# Side-chain swaps in a nanobody against a Methanobrevibacter protein

The surface covered by the nanobody consisted of several strands with their adjoining loops and short helices, and it mixed hydrophobic side chains with charged ones, most of them acidic. It belonged to a photosynthetic reaction centre cytoplasmic domain-containing protein from Methanobrevibacter. All structures and changes in binding described here were computed, and none was measured experimentally.

Target sequence: MRIKEDLINKEVLDGGAELIGKVVDVVMDKDTFEVTDLVIKKTGIADQIKAGGENVVPSELVKVIGDKILLKSDDDI

Starting nanobody: QVQLQESGGGLVQPGGSLRLSCAASGFKFSYTQMSWVRQAPGEGREWVSSITAYGGTIYYDDSVKGRFTIARDNVKNTLYLLMDSLKSDDTAVYYCTTEYFLLKGGPTTAVWGQGTQVTVSS

The two are predicted to dock like this:
């Protein structure tokens, strides 16, 4: 799996399959080279929130990576 | 069910300090990114600061860097904003907010408290 080609711009769904945004970046631990977080740019929310349109979601909350990324629900955790 | 309750606002002179609190309930607080947003009279809502799930990373708007400190207590399910060196431009209603629905598996909806008024005047 390649970050730019296979993760960036991939749509992210919450645990109820609602579209919440797209992956715009990843956070990596420089010592382990593990991806620790996904940076998600929101869609369809927050026109009134100046400059604050990104969520940083721990990678452990990802349930499935397919054509889209599905996050865990409250029941999964 | 999901509730956010802000407190700690008040009237303060320029250069003064306040500590805002946000008590959260009804969702998995530690797993959610939390934010402070403010709204001055006649203005749109303005993002102030965010803190990621578990408290891993902190973001500030440039206008408050070095003066404001966001923090979270994942045991007490409480979000804080420590405001120092307050200016008249900081006068606003301050809201805590989250998009907890990312983890609940339902419609994505931002959740807001009622807000707490901060007034900075000489």
């Amino acid at each position: 799996m390649r970050i730019k080609e296979d993760l960036i711009n991939k749509e992210v769904l919450d645990g109820g399959a609602e579209l919440i945004g797209k992956v715009v970046d990843v956070v990596m631990d420089k010592d382990t080279f593990e991806v620790t977080d996904l940076v998600i740019k929101k869609t369809g929310i927050a026109d009134q929130i100046k400059a604050g349109g990104e969520n940083v979601v721990p990678s452990e909350l990802v349930k499935v990576i397919g054509d889209k990324i599905l996050l865990k629900s409250d029941d999964d955790i | 069910q999901v509730q956010l309750q802000e407190s700690g606002g008040g009237l303060v002179q320029p250069g003064g300090s306040l500590r805002l609190s946000c008590a959260a309930s009804g969702f998995k607080f530690s797993y959610t990114q939390m934010s402070w947003v403010r709204q001055a009279p006649g203005e749109g809502r303005e993002w102030v600061s965010s803190i990621t799930a578990y408290g891993g990373t902190i973001y500030y708007d440039d206008s408050v860097k070095g003066r404001f400190t966001i923090a979270r207590d994942n045991v007490k399910n409480t979000l804080y904003l420590l405001m120092d060196s307050l200016k008249s431009d900081d006068t606003a209603v301050y809201y805590c907010t989250t998009e907890y629905f990312l983890l609940k598996g339902g419609p994505t909806t931002a959740v807001w408290g009622q807000g707490t008024q901060v007034t900075v005047s000489s």

Residues were numbered sequentially along each chain, without an antibody numbering scheme.

## Histidine, tyrosine and threonine in place of Leu102, Leu103 and Gly105

These three swaps altered the binder's CDR3, where Leu102 had grazed target Gly15, Leu71 and Lys72, Leu103 target Asp74, and Gly105 target Gly16. Together they were predicted to be damaging, and the start remained the running best. The binder could not be placed reliably, so no contact explained the loss.

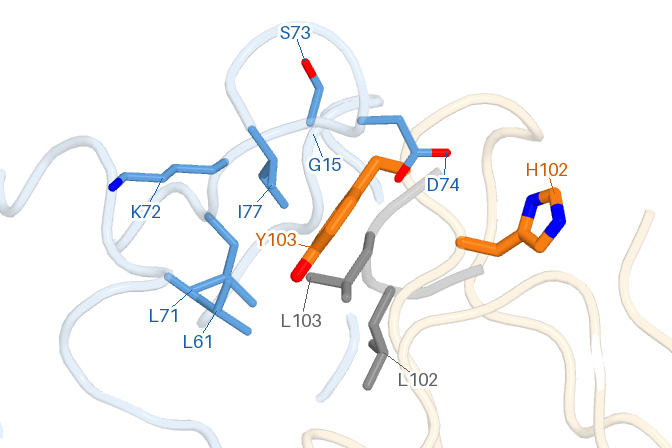
Histidine and tyrosine (orange) in place of Leu102 and Leu103 (gray), near target Leu71, Lys72 and Asp74 (blue). Each close-up shows one of several predicted models, with close polar atoms joined by dashes; only those that persist from model to model count as bonds in the text.

## Arginine in place of Tyr54

Tyr54, in the binder's CDR2, had rested against target Pro58 and hydrogen-bonded to target Glu60. Arginine was predicted to be tolerated but was not kept. It formed a salt bridge with Glu60, which may have offset the lost ring packing.

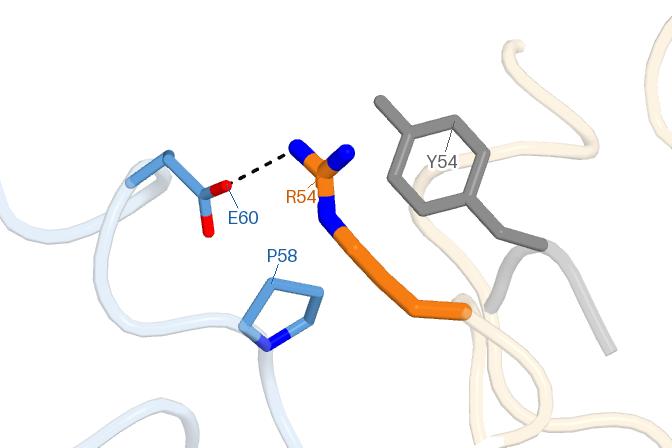
Arginine in place of Tyr54, beside target Pro58 and Glu60.

## Histidine, asparagine and valine in place of Tyr54, Gly56 and Thr57

Of these CDR2 residues, only Tyr54 had made steady contact, with target Pro58 and Glu60. The triple swap was predicted to be strongly advantageous and became the running best. In a shifted pose, His54 lay against target Thr36, Asp37 and Pro58 and hydrogen-bonded to target Asp37 and Glu60. Asn56 also bonded to Asp37, while Val57 met target Val27. Hydrogen-bond donors probably suited this acidic patch, although the design could not apportion the credit.

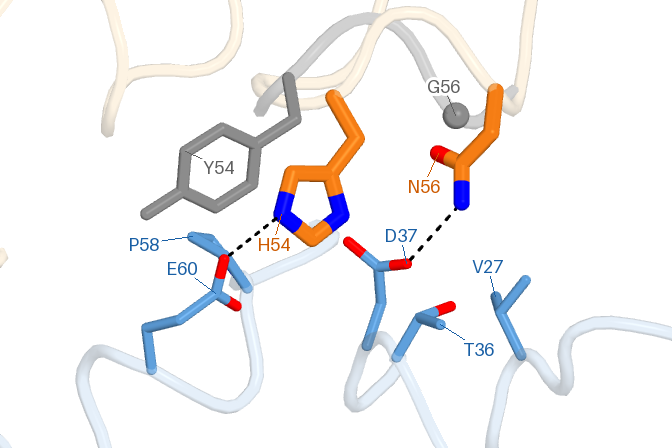
Histidine and asparagine in place of Tyr54 and Gly56, near target Asp37 and Glu60, with the old binder overlaid on the new pose.

## Leucine, valine and aspartate in place of Gln33, Ser35 and Leu103

In CDR1, Gln33 had hydrogen-bonded to the backbone of target Glu54 and Val56, while Ser35 had no lasting partner. Leu103 had brushed target Ser73 and Asp74. The combination was predicted to be severely damaging. Leu33 packed against target Val56, Val35 grazed target Ile49, and Asp103 grazed target Gly16. Leucine's inability to replace glutamine's hydrogen bonds may have contributed, as may the loss of both CDR2 bonds to target Asp37.

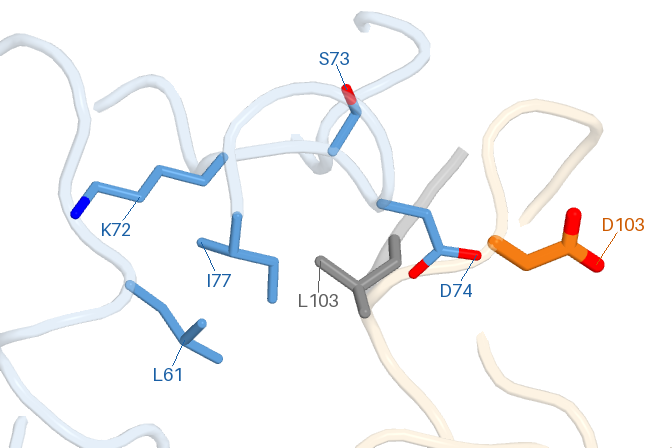
Aspartate in place of Leu103, near target Ser73 and Asp74.

## Tyrosine, lysine and asparagine in place of His54, Asn56 and Tyr59

His54 had hydrogen-bonded to target Asp37 and Glu60, and Asn56 to Asp37. Tyr59 had bonded to target Glu54 and covered target Val56. Swapping all three was predicted to be highly damaging. Tyr54 retained target Pro58 and Glu60, but Lys56 and Asn59 found no steady partners. Lysine's positive charge apparently could not rescue a loop stripped of so many contacts.

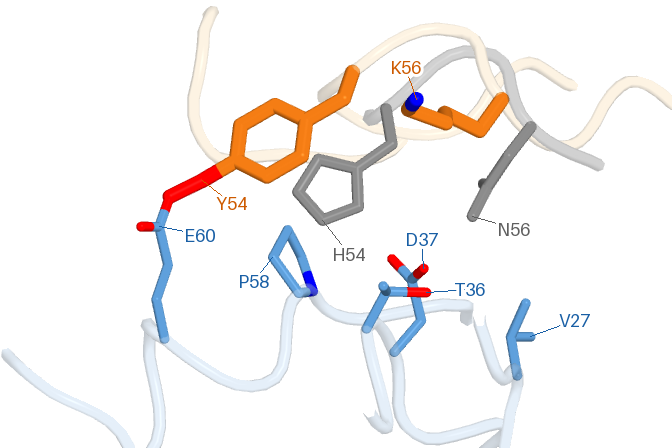
Tyrosine and lysine in place of His54 and Asn56, near target Asp37, Pro58 and Glu60.

## Glutamine in place of Leu103

Leu103 had only skimmed target Ser73 and Asp74. Glutamine was predicted to be advantageous and was carried forward. Its own contacts were equally light, but binder Phe101 now reached target Leu61, and binder Leu102 gained packing against target Ser73 and a backbone-to-backbone hydrogen bond with Asp74. The benefit seemed to come from better seating of the neighbouring residues.

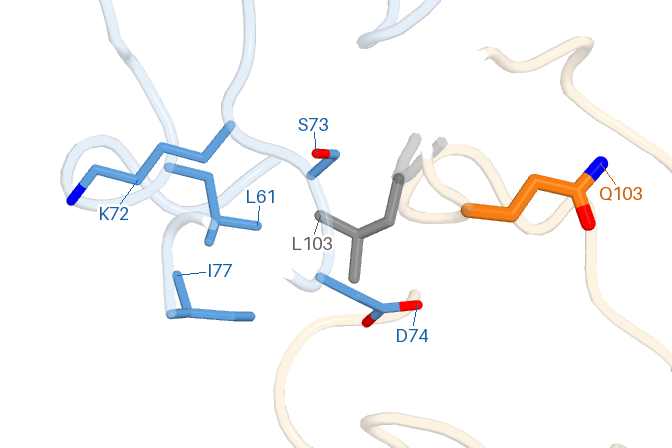
Glutamine in place of Leu103, near target Ser73 and Asp74.

## Tyrosine in place of His54

In the running best, His54 had contacted target Thr36, Asp37 and Pro58, with a hydrogen bond to Asp37. Restoring tyrosine alone was predicted to be damaging. The larger ring kept the packing but bonded to target Glu60 instead, suggesting that histidine's shorter reach was better matched to Asp37.

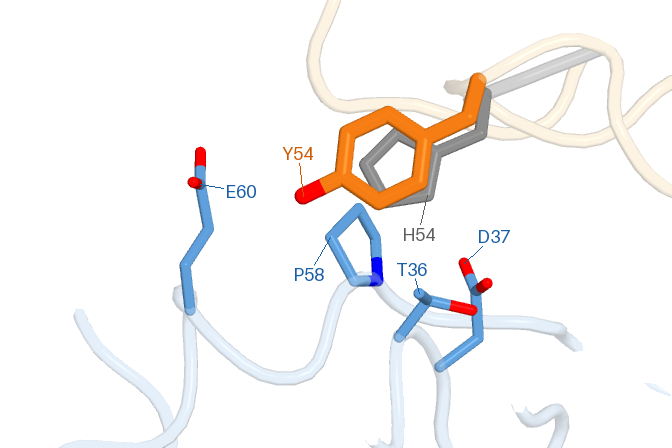
Tyrosine in place of His54, among target Thr36, Asp37, Pro58 and Glu60.

## Serine in place of Tyr31

Tyr31 of CDR1 had spanned target Glu60, Leu61 and Ile77. The swap to serine was predicted to be damaging. Only the Leu61 contact survived, presumably because so small a side chain could not cover the patch.

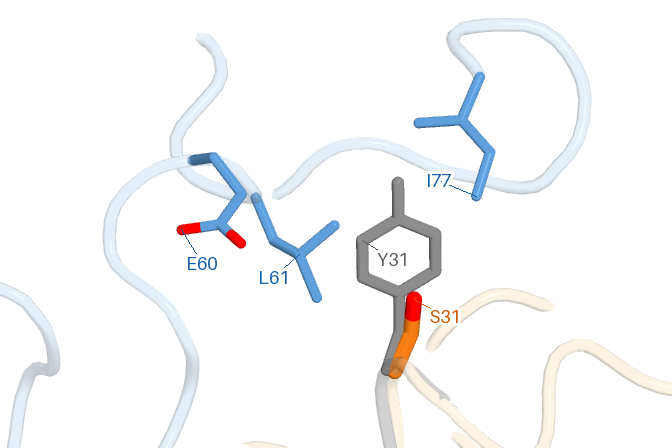
Serine in place of Tyr31, facing target Glu60, Leu61 and Ile77.

## Isoleucine in place of Thr98

Thr98 of CDR3 had made glancing contact with target Ile49. Isoleucine here was predicted to be damaging. It found no steady partner, although binder Phe101 gained a backbone hydrogen bond with target Gly15. These contacts did not clearly explain the result.

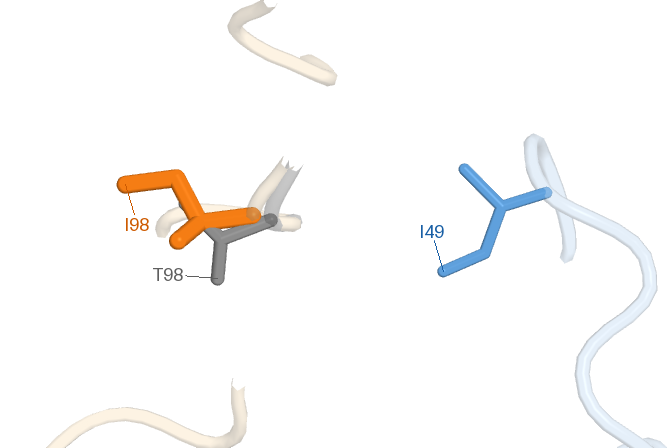
Isoleucine in place of Thr98, near target Ile49.

## Serine in place of Thr52

Thr52 of CDR2 had sat against target Val56. Serine, one methyl group smaller, was predicted to be advantageous, and this design became the running best. Ser52 kept the contact, and binder Val57 joined it on Val56. Removing the methyl may have let the loop settle closer.

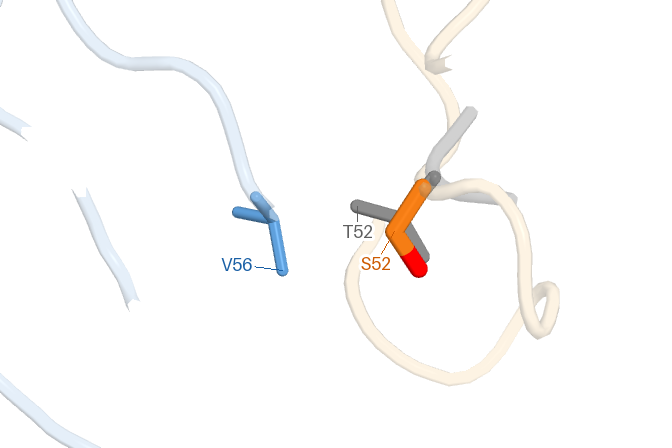
Serine in place of Thr52, beside target Val56.

## Phenylalanine in place of Thr108

Thr108 of CDR3 had hydrogen-bonded to target Asp14 through both backbone and side chain. Phenylalanine was predicted to be damaging. It merely brushed Asp14, and binder Ala110 lost contact with target Gln48. A ring with no hydroxyl was probably a poor partner for the carboxylate.

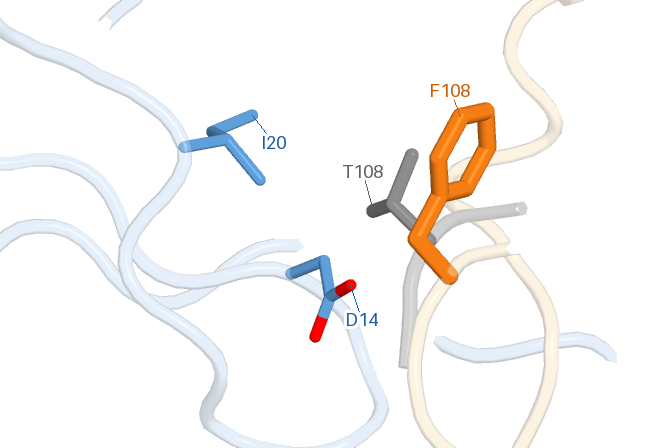
Phenylalanine in place of Thr108, near target Asp14 and Ile20.

## Phenylalanine, tyrosine and asparagine in place of Tyr31, Ser50 and Thr97

Tyr31 had covered target Glu60, Leu61 and Ile77, Ser50 had grazed target Ala51, and Thr97 had leaned on target Ile49. As a set, the swaps were predicted to be damaging. Phe31 lost Glu60, and Asn97 lost Ile49. Tyr50 bonded to the backbone of target Val56, but binder Gln33 lost both its backbone partners and binder Tyr59 its packing, perhaps through crowding. No single swap could be blamed.

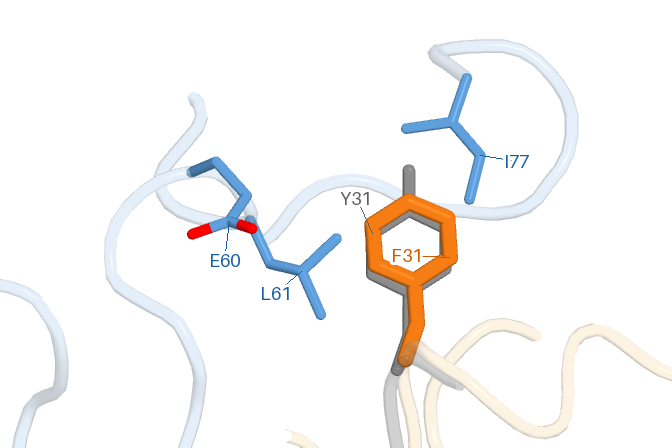
Phenylalanine in place of Tyr31, facing target Glu60, Leu61 and Ile77.

## Arginine in place of Ser50

Ser50 of CDR2 had only just reached target Ala51. The arginine design was predicted to be damaging. Arg50 hydrogen-bonded to the backbone of target Gly52 and Glu54, yet binder Tyr59 lost target Glu54 and Val56, and binder Thr97 lost target Ile49. The new bonds apparently did not repay the displaced contacts.

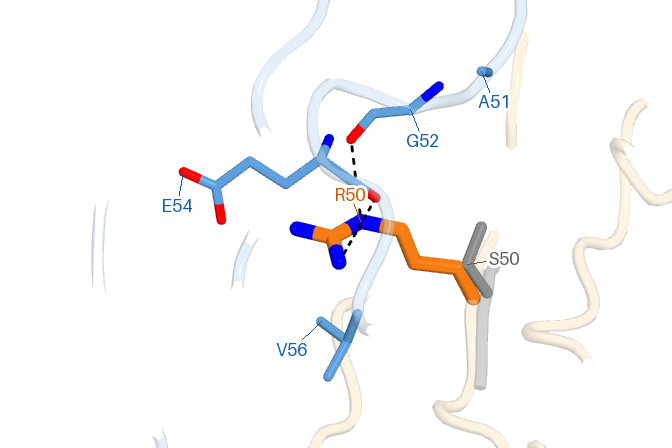
Arginine in place of Ser50, near target Ala51, Gly52, Glu54 and Val56.

## Lysine in place of Leu102

Leu102 had nestled among target Leu61, Ser73 and Ile77, its backbone bonded to that of target Asp74. Lysine was predicted to be damaging. It kept only a faint contact with Asp74, suggesting that this site favored a hydrophobic side chain despite the nearby negative charge.

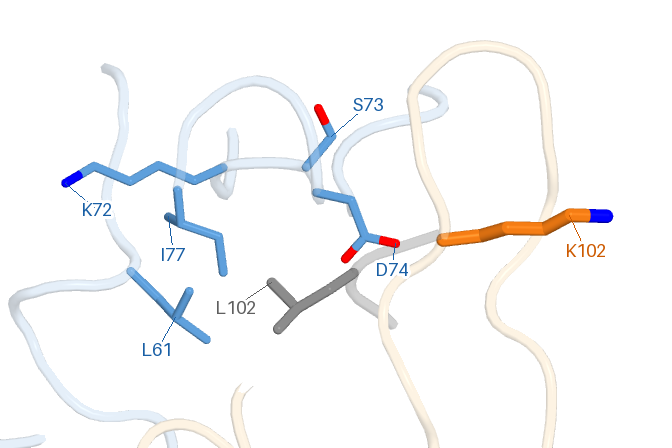
Lysine in place of Leu102, among target Leu61, Ser73, Asp74 and Ile77.

## Asparagine in place of Gln103

Gln103 had lightly touched target Ser73 and Asp74. Shortening it to asparagine was predicted to be tolerated, and glutamine stayed in the running best. The same light contacts persisted, so the length of the amide side chain seemed unimportant.

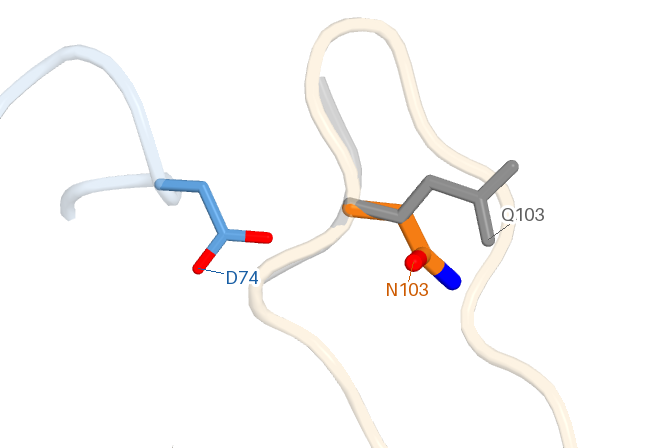
Asparagine in place of Gln103, near target Asp74.

## Leucine in place of Ser52

Ser52 had lain against target Val56. Leucine at this position was predicted to be severely damaging. No trustworthy pose emerged, leaving the cause uncertain, but a shortage of space would also fit the earlier preference for serine over threonine.

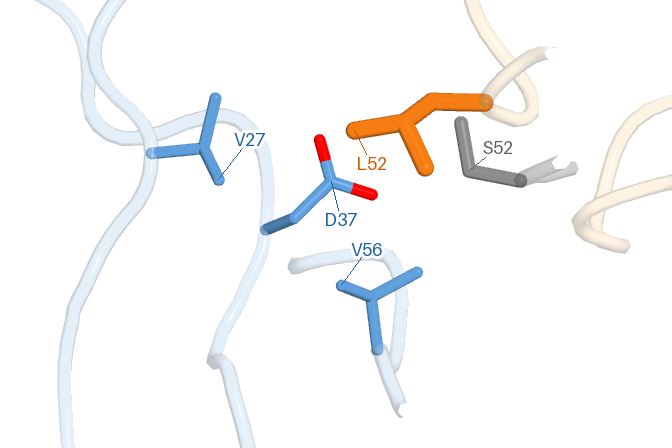
Leucine in place of Ser52, near target Val27, Asp37 and Val56.

## Tryptophan in place of Glu99

Glu99 of CDR3 had contacted target Lys42 and Ile49, forming a salt bridge with the lysine while lying near the like-charged target Asp47. Tryptophan was predicted to be damaging. It packed only against Lys42, and binder Ala110 lost target Gln48. The lost contacts, notably the salt bridge, probably outweighed any relief from repulsion.

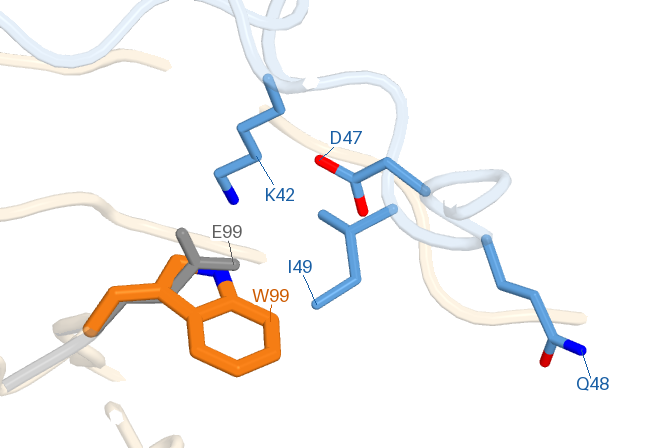
Tryptophan in place of Glu99, near target Lys42, Asp47, Gln48 and Ile49.

## Isoleucine in place of Ser50

Ser50 had made marginal contact with target Ala51. The swap to isoleucine was predicted to be damaging. Ile50 packed more fully against Ala51, but binder Tyr59 and Thr97 lost the same contacts as with arginine. That shared pattern pointed to bulk as the likely problem.

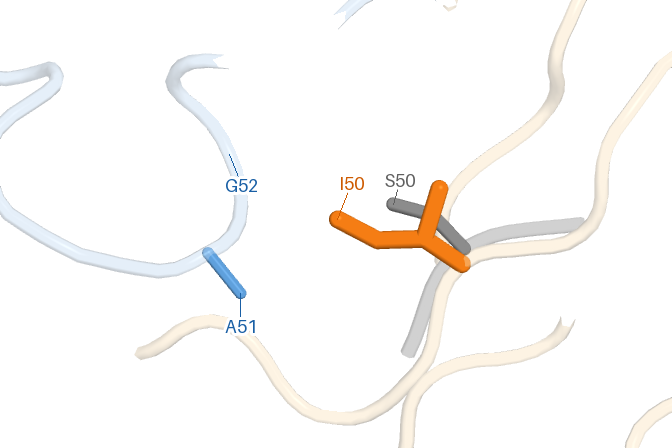
Isoleucine in place of Ser50, beside target Ala51 and Gly52.

## Asparagine in place of Tyr31

The ring of Tyr31 had stretched across target Glu60, Leu61 and Ile77. Asparagine was predicted to be damaging. Like serine, it retained only Leu61, probably for lack of reach. Binder Glu99 also lost its packing on target Lys42 and Ile49, although binder Gln103 gained a backbone bond with target Gly16.

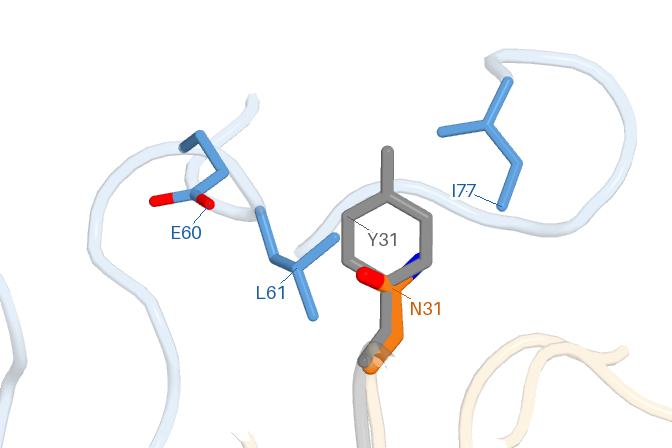
Asparagine in place of Tyr31, facing target Glu60, Leu61 and Ile77.

## The overall best design and the target's preferences

The best design carried serine in place of Thr52, histidine in place of Tyr54, asparagine in place of Gly56, valine in place of Thr57 and glutamine in place of Leu103. Its predicted binding was far better than that of the start, and its interface was modelled with confidence.

Final nanobody: QVQLQESGGGLVQPGGSLRLSCAASGFKFSYTQMSWVRQAPGEGREWVSSISAHGNVIYYDDSVKGRFTIARDNVKNTLYLLMDSLKSDDTAVYYCTTEYFLQKGGPTTAVWGQGTQVTVSS

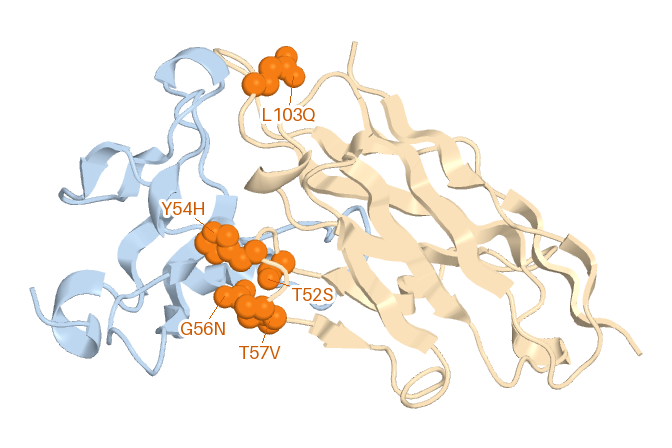
The whole final complex, with the target pale blue, the binder pale orange and side chains that differ from the start as orange spheres.

In CDR2, the predictions favored compact hydrogen-bond donors facing target Asp37 and Glu60. Histidine at binder position 54 outperformed tyrosine in isolation, whereas Asn56 and Val57 were supported only as part of a group. Small serines were preferred at binder positions 50 and 52, probably leaving room for the binder's Val57 and Tyr59 to cover target Val56.

Around target Leu61 and Ile77, the predictions favored a large aromatic at binder position 31 and a hydrophobic leucine at 102, with a polar amide alongside at 103. They also favored preserving three polar pairings: binder Glu99 with target Lys42, binder Thr108 with target Asp14 and, on less direct evidence, binder Gln33 with the target backbone. The changes to avoid were added bulk at binder positions 50 and 52, a smaller side chain at 31, lysine at 102, isoleucine at 98, and hydrophobic replacements for those polar partners.